The target is a ribonuclease domain-containing protein from Serratia.

Target sequence: MPPKEMKELHKTVDNIKLNRPAYARDGIEFENSYRISPNSQRLDTGSGPYREWTVKTPGVGNRGTRRIVVDKATGKAYYSHDHYDSFIEIDLSGWK

Starting antibody Fv, numbered sequentially along each chain: VH: EVQLVQSGAEVKKPGSSVKVSCKASGGTFDDYVISWVRQAPGQGLEWMGGILLSNDKTNYAQKFQGRVTITADESTSTAYMELSSLRSEDTAVYYCARSDSSGNLFVLDSWGQGTLVTVSS VL: NFMLTQPHSVSESPGKTVTISCTRSSGSISGDHVYWYQQRPGSAPTTVIYRNSERPSGVPDRFSGSIDSSSNSASLTISGLKTEDEADYYCQSPGFGNNPYVFGGGTKLTVL

Here is the predicted structure of the unmutated complex.
């Protein structure tokens, strides 16, 4: 991940930890259902609720497509670069 | 308040194409999915396809794969649906509808007024 | 994907209560939310219930939604039926693959 993108990811992780929304839609409920993409997968349906947070895309004036989704039951976090079509698990505790 | 305004009714011959527009006002364009839903006379609602406005990713119902193309133009806040190789069975009202890209994705919370497309020889 | 089956038509008198069913063919009705739309003749659909039982602003409280896991179905109930409720009603639930918006076949409500 490029340094500018990593910096924005860290800012969002900090905002999550501090419950400090940067965008109006930060912290709202994320509906864990299949997405518009025909090959989308959903997160663990036995867990949740899930909350969404915006990761700023460097050099873009709008919200872009980058997000972190947090499982409120487990504290696990998931990064999406593609507006929820795919996720990778990220470790919030490793951000020092 | 979000409003979706569609282009006017069309009469087409079999074998031709139709392109219907859907102009959105209000809200942030990139936060939405625009779906196209059609309704033949006396029939139910049929989802045709949709576009995620943030990245132009599309999904098409299998029935329309290869005949339908959905596009969007952020500069004009307008989505388009083009249906090719028209048949008389394609006579229907075509709706555009909006959903949130995240929290309320699966409620179609705003609908255009509908566009009647009549296919007759 | 699954199917959502609704009765083709229902009828009831003004002031009475009507229930419209929506039965899911495979997978649990409780696994995803159910949404309900009202469509009056000549008009676009409007949402009357979202997320199983929630009413959008402006929808009268005589409209209610419910889930019955034992019959694998959702229901739209309209109490105090009015002539203006005469419309087509559709249930809808999230699908997957090439049909993320699965609609029921629709129910014509007649108020006699």
């Amino acid at each position: 991940m490029p340094p500018k993108e990593m910096k924005e990811l860290h800012k969002t992780v900090d905002n999550i930890k501090l419950n400090r929304p940067a965008y109006a839609r930060d912290g709202i409920e994320f509906e864990n259902s299949y997405r518009i993409s025909p090959n989308s997968q959903r997160l663990d349906t036995g867990s949740g609720p899930y909350r969404e947070w915006t990761v700023k895309t460097p050099g873009v004036g709008n919200r872009g497509t980058r997000r972190i989704v947090v499982d409120k039951a487990t504290g696990k976090a998931y990064y999406s670069h593609d507006h929820y079509d795919s996720f990778i698990e990220i470790d919030l505790s490793g951000w020092k | 308040e979000v409003q979706l305004v569609q282009s006017g009714a069309e009469v087409k011959k079999p074998g031709s194409s139709v392109k219907v527009s859907c102009k959105a006002s209000g809200g942030t364009f990139d936060d939405y999915v625009i779906s196209w839903v059609r309704q033949a006379p006396g029939q139910g609602l049929e989802w045709m396809g949709g576009i995620l406005l943030s990245n132009d990713k599309t999904n098409y119902a299998q029935k329309f794969q290869g005949r339908v193309t959905i596009t969007a133009d952020e500069s004009t806040s307008t989505a388009y649906m083009e249906l090719s190789s028209l048949r008389s069975e394609d006579t229907a009202v075509y709706y555009c509808a909006r959903s949130d890209s995240s929290g309320n994705l699966f409620v179609l919370d705003s609908w255009g007024q509908g566009t009647l497309v009549t296919v007759s020889s | 994907n699954f199917m959502l089956t609704q009765p083709h038509s229902v009828s009831e008198s003004p002031g009475k209560t009507v229930t419209i069913s929506c039965t899911r063919s495979s997978g649990s009705i409780s696994g995803d939310h159910v949404y309900w739309y009202q469509q009056r003749p000549g008009s676009a659909p409007t949402t009357v219930i979202y997320r199983n039982s929630e009413r959008p602003s402006g929808v009268p409280d005589r409209f209610s939604g419910s889930i019955d896991s034992s019959s694998n179905s959702a229901s739209l109930t309209i109490s105090g039926l009015k002539t203006e409720d005469e419309a087509d009603y559709y249930c809808q639930s999230p699908g997957f693959g090439n049909n993320p918006y699965v609609f029921g076949g629709g129910t014509k409500l007649t108020v006699l």

Every structure and effect on binding described here comes from a structure prediction model and is a plausible estimate, not a measurement.

The first mutant carries light-chain R51N in CDR-L2, and computed binding goes down relative to the starting design, which serves as the reference. Arg51 forms a salt bridge with target Glu29, and the shorter, neutral asparagine probably cannot replace it. The mutant has no reliable predicted pose, so its own contacts are unknown.

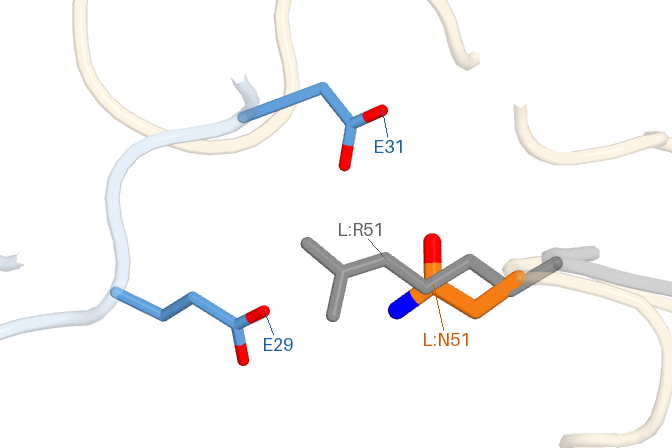
Light-chain R51N beside target Glu29 and Glu31, with the old side chain in gray, the new one in orange and target residues in blue. Throughout, dashed lines are the polar contacts of just the one model drawn; the text follows the consensus of the predictions, so the two can differ.

With heavy-chain S102V in CDR-H3, the modelled interface deteriorates. Ser102 hydrogen bonds to target Arg25 and Glu52 and rests against Tyr84. The model cannot place the mutant with confidence, but valine lacks a hydroxyl and adds a branch, either of which could be costly in this polar site.

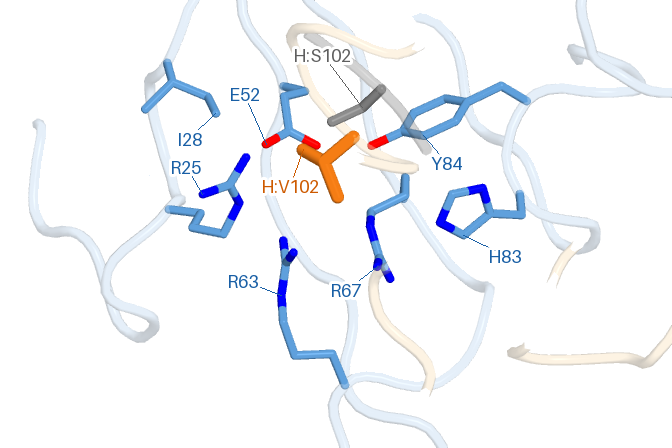
Heavy-chain S102V among target Arg25, Glu52, Arg63 and Tyr84.

Light-chain H33Y, in CDR-L1, leaves computed binding about the same. His33 hydrogen bonds to target Glu31, whereas tyrosine lies against Glu31 and bonds to Glu29. Trading one acidic partner for another appears to be an even exchange, and the reference keeps its histidine.

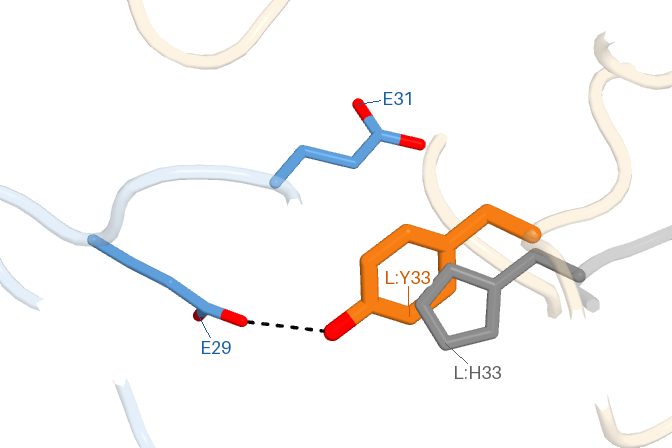
Light-chain H33Y with target Glu29 and Glu31.

Heavy-chain S101D in CDR-H3 is roughly level with the reference by the score. Like serine, aspartate hydrogen bonds to target His83, though it no longer packs there. It gains a salt bridge with target Arg63 but sits close to the negative charge of Glu52, so attraction and repulsion may cancel. Light-chain His33 also gains packing against target Glu31. The mutation is not kept.

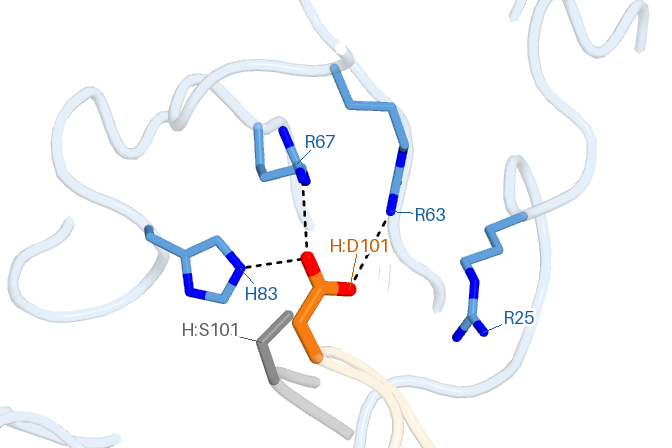
Heavy-chain S101D near target Arg25, Arg63, Arg67 and His83.

In CDR-L3, light-chain F96I is expected to hurt. Phe96 lies against target Tyr34, and a branched aliphatic side chain is probably a poor substitute for a flat ring meeting another ring. No dependable pose of the mutant is available to check this.

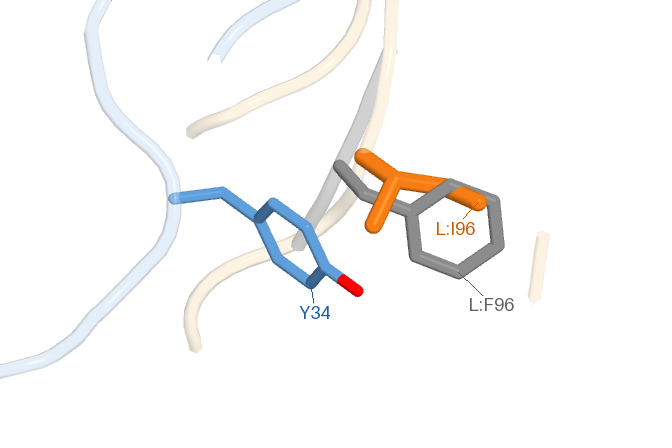
Light-chain F96I next to target Tyr34.

Heavy-chain D100E in CDR-H3 is disfavored by the calculation. Asp100 makes a salt bridge with target Arg25, while the placement of the glutamate mutant is uncertain. Since the charge is unchanged, the extra methylene is the likely problem: a salt bridge depends on geometry as well as charge.

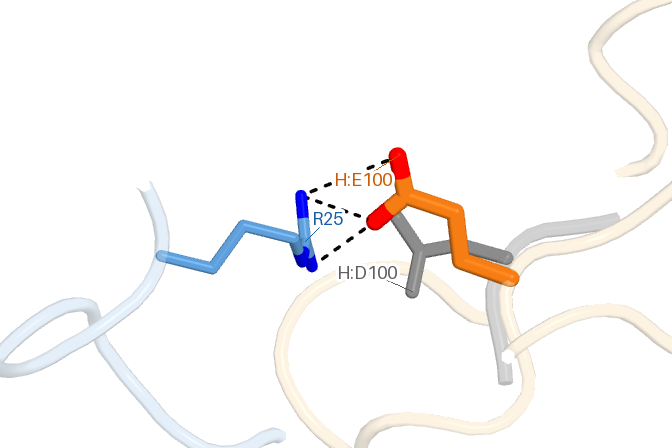
Heavy-chain D100E next to target Arg25.

Light-chain G97S in CDR-L3 is inferior by the score. Gly97 only grazes target Pro38, and the mutant yields no trustworthy pose, so the contacts do not explain the result. The loop may need glycine's small size or backbone freedom. The starting design remains the reference.

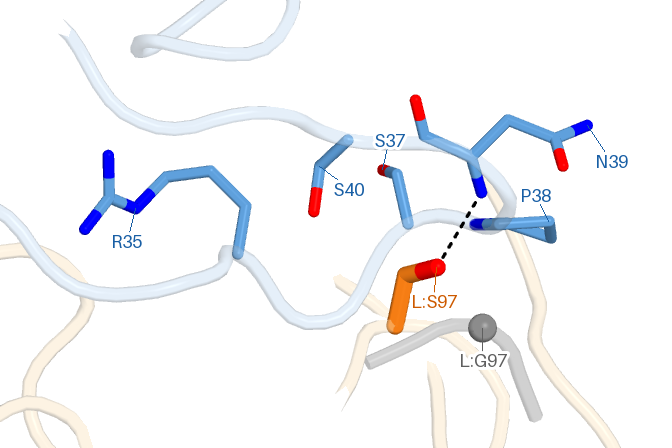
Light-chain G97S near target Ser37, Pro38 and Asn39.

With heavy-chain L105P in CDR-H3, the modelled interface improves. Proline packs against target Arg35 as leucine does, and the differences lie around it. The backbone of heavy-chain Gly103 gains hydrogen bonds to target Arg35 and Glu52, and heavy-chain Asn104 settles against target Glu31, although light-chain Tyr35 loses its bond to that glutamate. Proline restricts the backbone and may hold the loop in a shape that suits the target. This mutant becomes the reference.

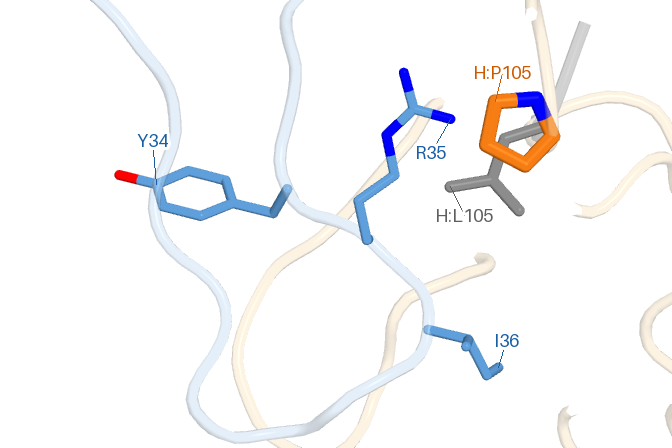
Heavy-chain L105P alongside target Tyr34, Arg35 and Ile36.

On this background, heavy-chain S102T makes computed binding go down. Ser102 now hydrogen bonds to target Arg25, Glu52 and Arg63 and touches Tyr84; the mutant cannot be positioned reliably. Threonine retains a hydroxyl yet is disfavored like valine, which suggests that the branching they share fits poorly here.

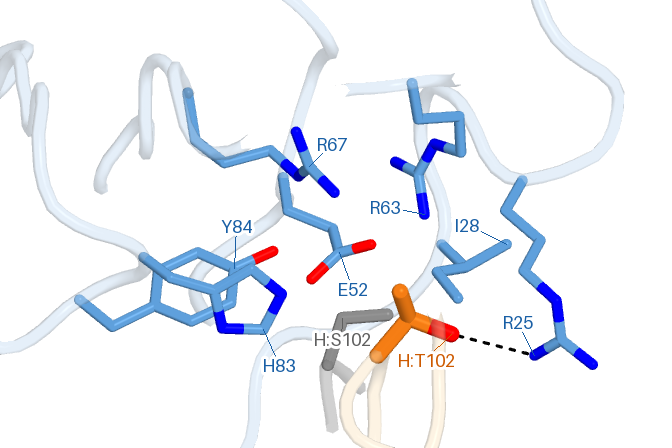
Heavy-chain S102T among target Arg25, Glu52, Arg63 and Tyr84.

Heavy-chain G103K, next along the loop, is expected to make little difference. Gly103 uses its backbone to bond with target Arg35, Glu52 and the backbone of Glu31, whereas lysine merely brushes Glu29. Heavy-chain Asn104 and Phe106 also lose their packing against target Glu31, and light-chain Asp32 loses a hydrogen bond to target Ser33. Meanwhile, heavy-chain Asp31 gains packing against target Arg25 and salt bridges with Arg25 and Arg63, which may offset the losses. The reference keeps glycine.

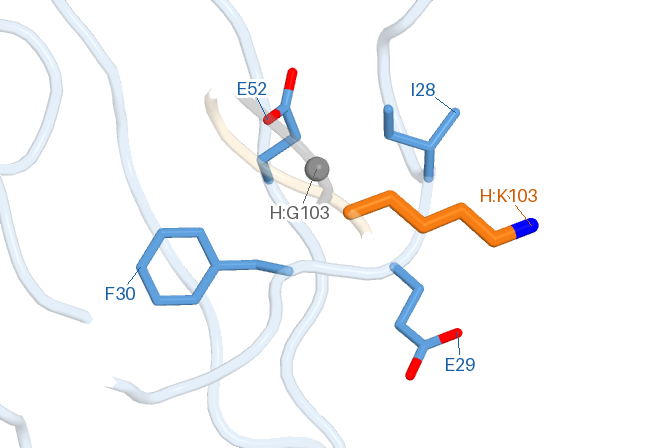
Heavy-chain G103K with target Ile28, Glu29, Phe30 and Glu52.

Heavy-chain F106G, also in CDR-H3, is favored by the calculation. Phe106 packs against target Glu31, Ser33, Tyr34 and Arg35, while glycine scarcely reaches Ser33, and the backbone bonds of heavy-chain Gly103 disappear too. In return, heavy-chain Pro105 meets target Glu31 and heavy-chain Ser54 hydrogen bonds to target His83. These contacts alone do not account for the gain; perhaps the loop sits with less strain without the ring. F106G joins L105P in the reference.

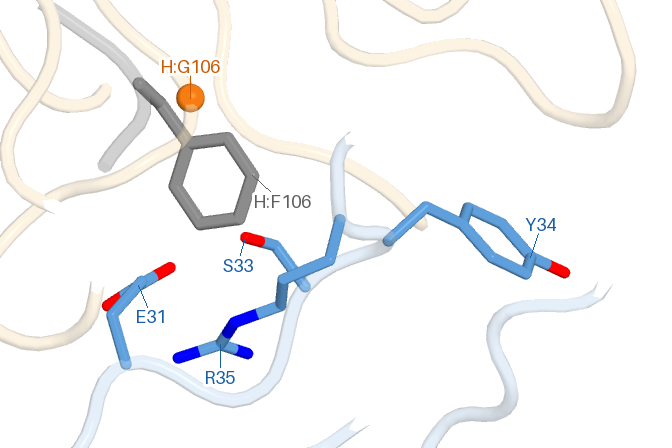
Heavy-chain F106G beside target Glu31, Ser33, Tyr34 and Arg35.

With heavy-chain S54I in CDR-H2, computed binding goes up by a large margin. Serine's hydrogen bond to target His83 gives way to isoleucine packing against Asn62, Gly64 and His83. The larger nonpolar side chain probably fills space that serine leaves open, since even polar residues offer surfaces to pack against. Elsewhere in the heavy chain, Asp31 gains packing against target Arg25, Ser102 gains a hydrogen bond between its backbone and that of target Glu31, and Asp30 loses packing against target Asn62. The mutation is carried forward.

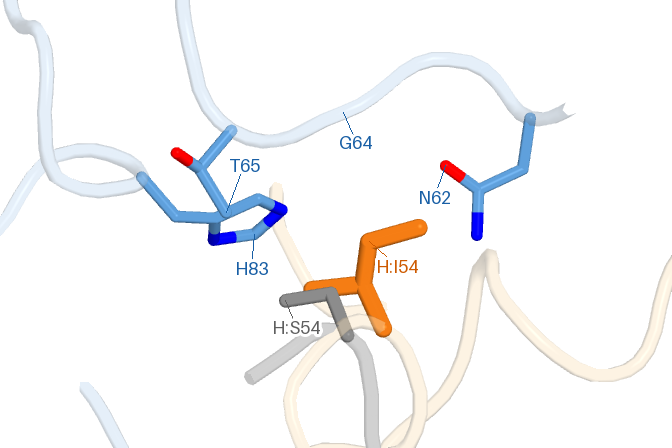
Heavy-chain S54I with target Asn62, Gly64, Thr65 and His83.

Light-chain R51Y is inferior to this new reference by the score. Arg51 here forms salt bridges with target Glu29 and Glu31, but tyrosine makes only glancing contact with Glu31. Packing is also lost between heavy-chain Pro105 and target Arg35, and between light-chain Pro100 and target Ile36. With both a small and a large neutral replacement disfavored, positive charge seems to be what this position needs.

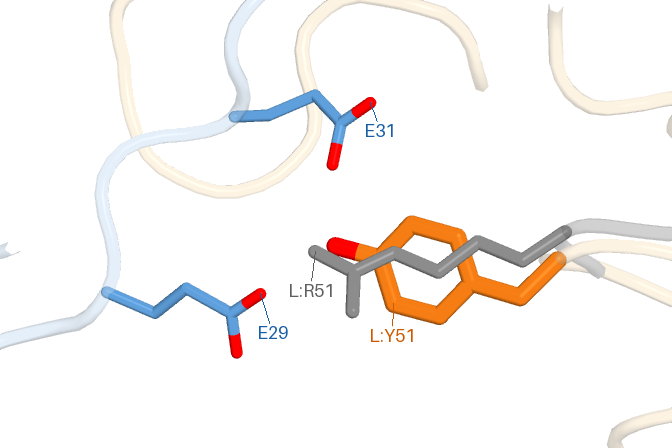
Light-chain R51Y beside target Glu29 and Glu31.

Heavy-chain I54N is expected to hurt. Asparagine still touches target His83 and bonds to the backbone of Gly64, but gives up isoleucine's packing against Asn62 and Gly64. Heavy-chain Asp30 shifts its hydrogen bond from target Asn62 to the backbone of Arg63, and heavy-chain Asp31 gains packing against target Arg63 and a salt bridge with Arg67. As with serine, hydrogen bonding at position 54 appears to be worth less than nonpolar packing, and isoleucine stays.

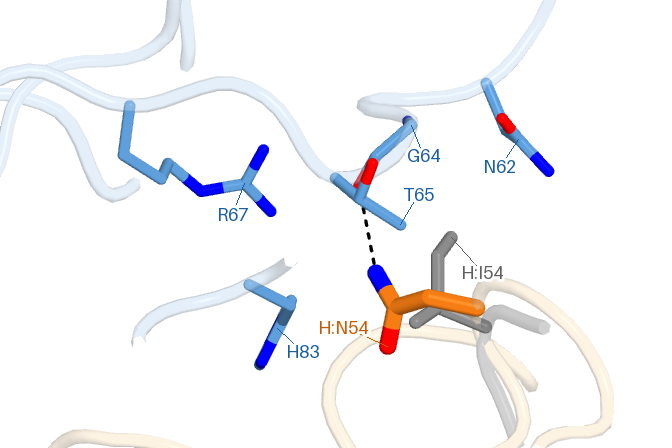
Heavy-chain I54N among target Asn62, Gly64, Arg67 and His83.

When heavy-chain D31Y is made in CDR-H1, the modelled interface deteriorates. Asp31 rests against target Arg25 and forms salt bridges with Arg25 and Arg63. Tyrosine instead packs against target Arg63 and His83 and bonds to the backbone of Gly64. Nearby, heavy-chain Ile54 loses its packing against target Asn62 and His83, and heavy-chain Asp30 loses its bond to Asn62. The missing charge and disturbed neighbors probably outweigh new contacts from heavy-chain Lys57 to target Ser37 and from the heavy-chain Ser101 backbone to target Arg35. The reference is unchanged.

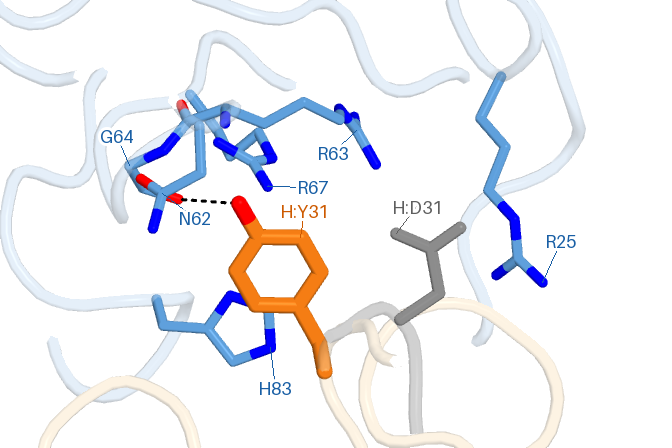
Heavy-chain D31Y with target Arg25, Asn62, Arg63, Gly64 and His83.

The best design overall combines heavy-chain S54I, L105P and F106G. It is far superior to the starting design by the score, and its interface is predicted with confidence.

Final sequence: VH: EVQLVQSGAEVKKPGSSVKVSCKASGGTFDDYVISWVRQAPGQGLEWMGGILLINDKTNYAQKFQGRVTITADESTSTAYMELSSLRSEDTAVYYCARSDSSGNPGVLDSWGQGTLVTVSS VL: NFMLTQPHSVSESPGKTVTISCTRSSGSISGDHVYWYQQRPGSAPTTVIYRNSERPSGVPDRFSGSIDSSSNSASLTISGLKTEDEADYYCQSPGFGNNPYVFGGGTKLTVL

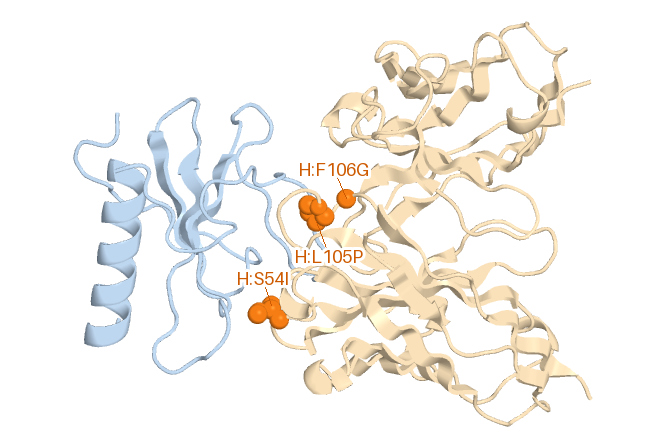
The whole final complex, with the target in pale blue, the binder in pale orange and the side chains that differ from the start as orange spheres.

Against this target, the predictions favor a binder that matches its charged patches. Heavy-chain Asp31 pairs with target Arg25 and Arg63, heavy-chain Asp100 with target Arg25, and light-chain Arg51 with target Glu29 and Glu31. They also favor nonpolar bulk at heavy-chain position 54, against target Asn62, Gly64 and His83, and an aromatic ring at light-chain position 96, against target Tyr34. In heavy-chain CDR-H3, the preference is for a small, unbranched serine at 102, proline at 105 and glycine at 106.

Other modelled contacts are untested by mutation. Heavy-chain Val33, Trp47, Leu52 and Asn59 join light-chain Pro100 around target Ile36, while heavy-chain Lys57 and light-chain Asp32 pair with target Asp85 and Arg42, respectively. Light-chain position 33 and heavy-chain positions 101 and 103 tolerate the replacements tried, without a computed benefit. The calculation argues against neutralizing light-chain Arg51 or heavy-chain Asp31, lengthening heavy-chain Asp100, branching at heavy-chain position 102, placing a small polar residue at heavy-chain position 54, removing the ring of light-chain Phe96, or enlarging light-chain Gly97.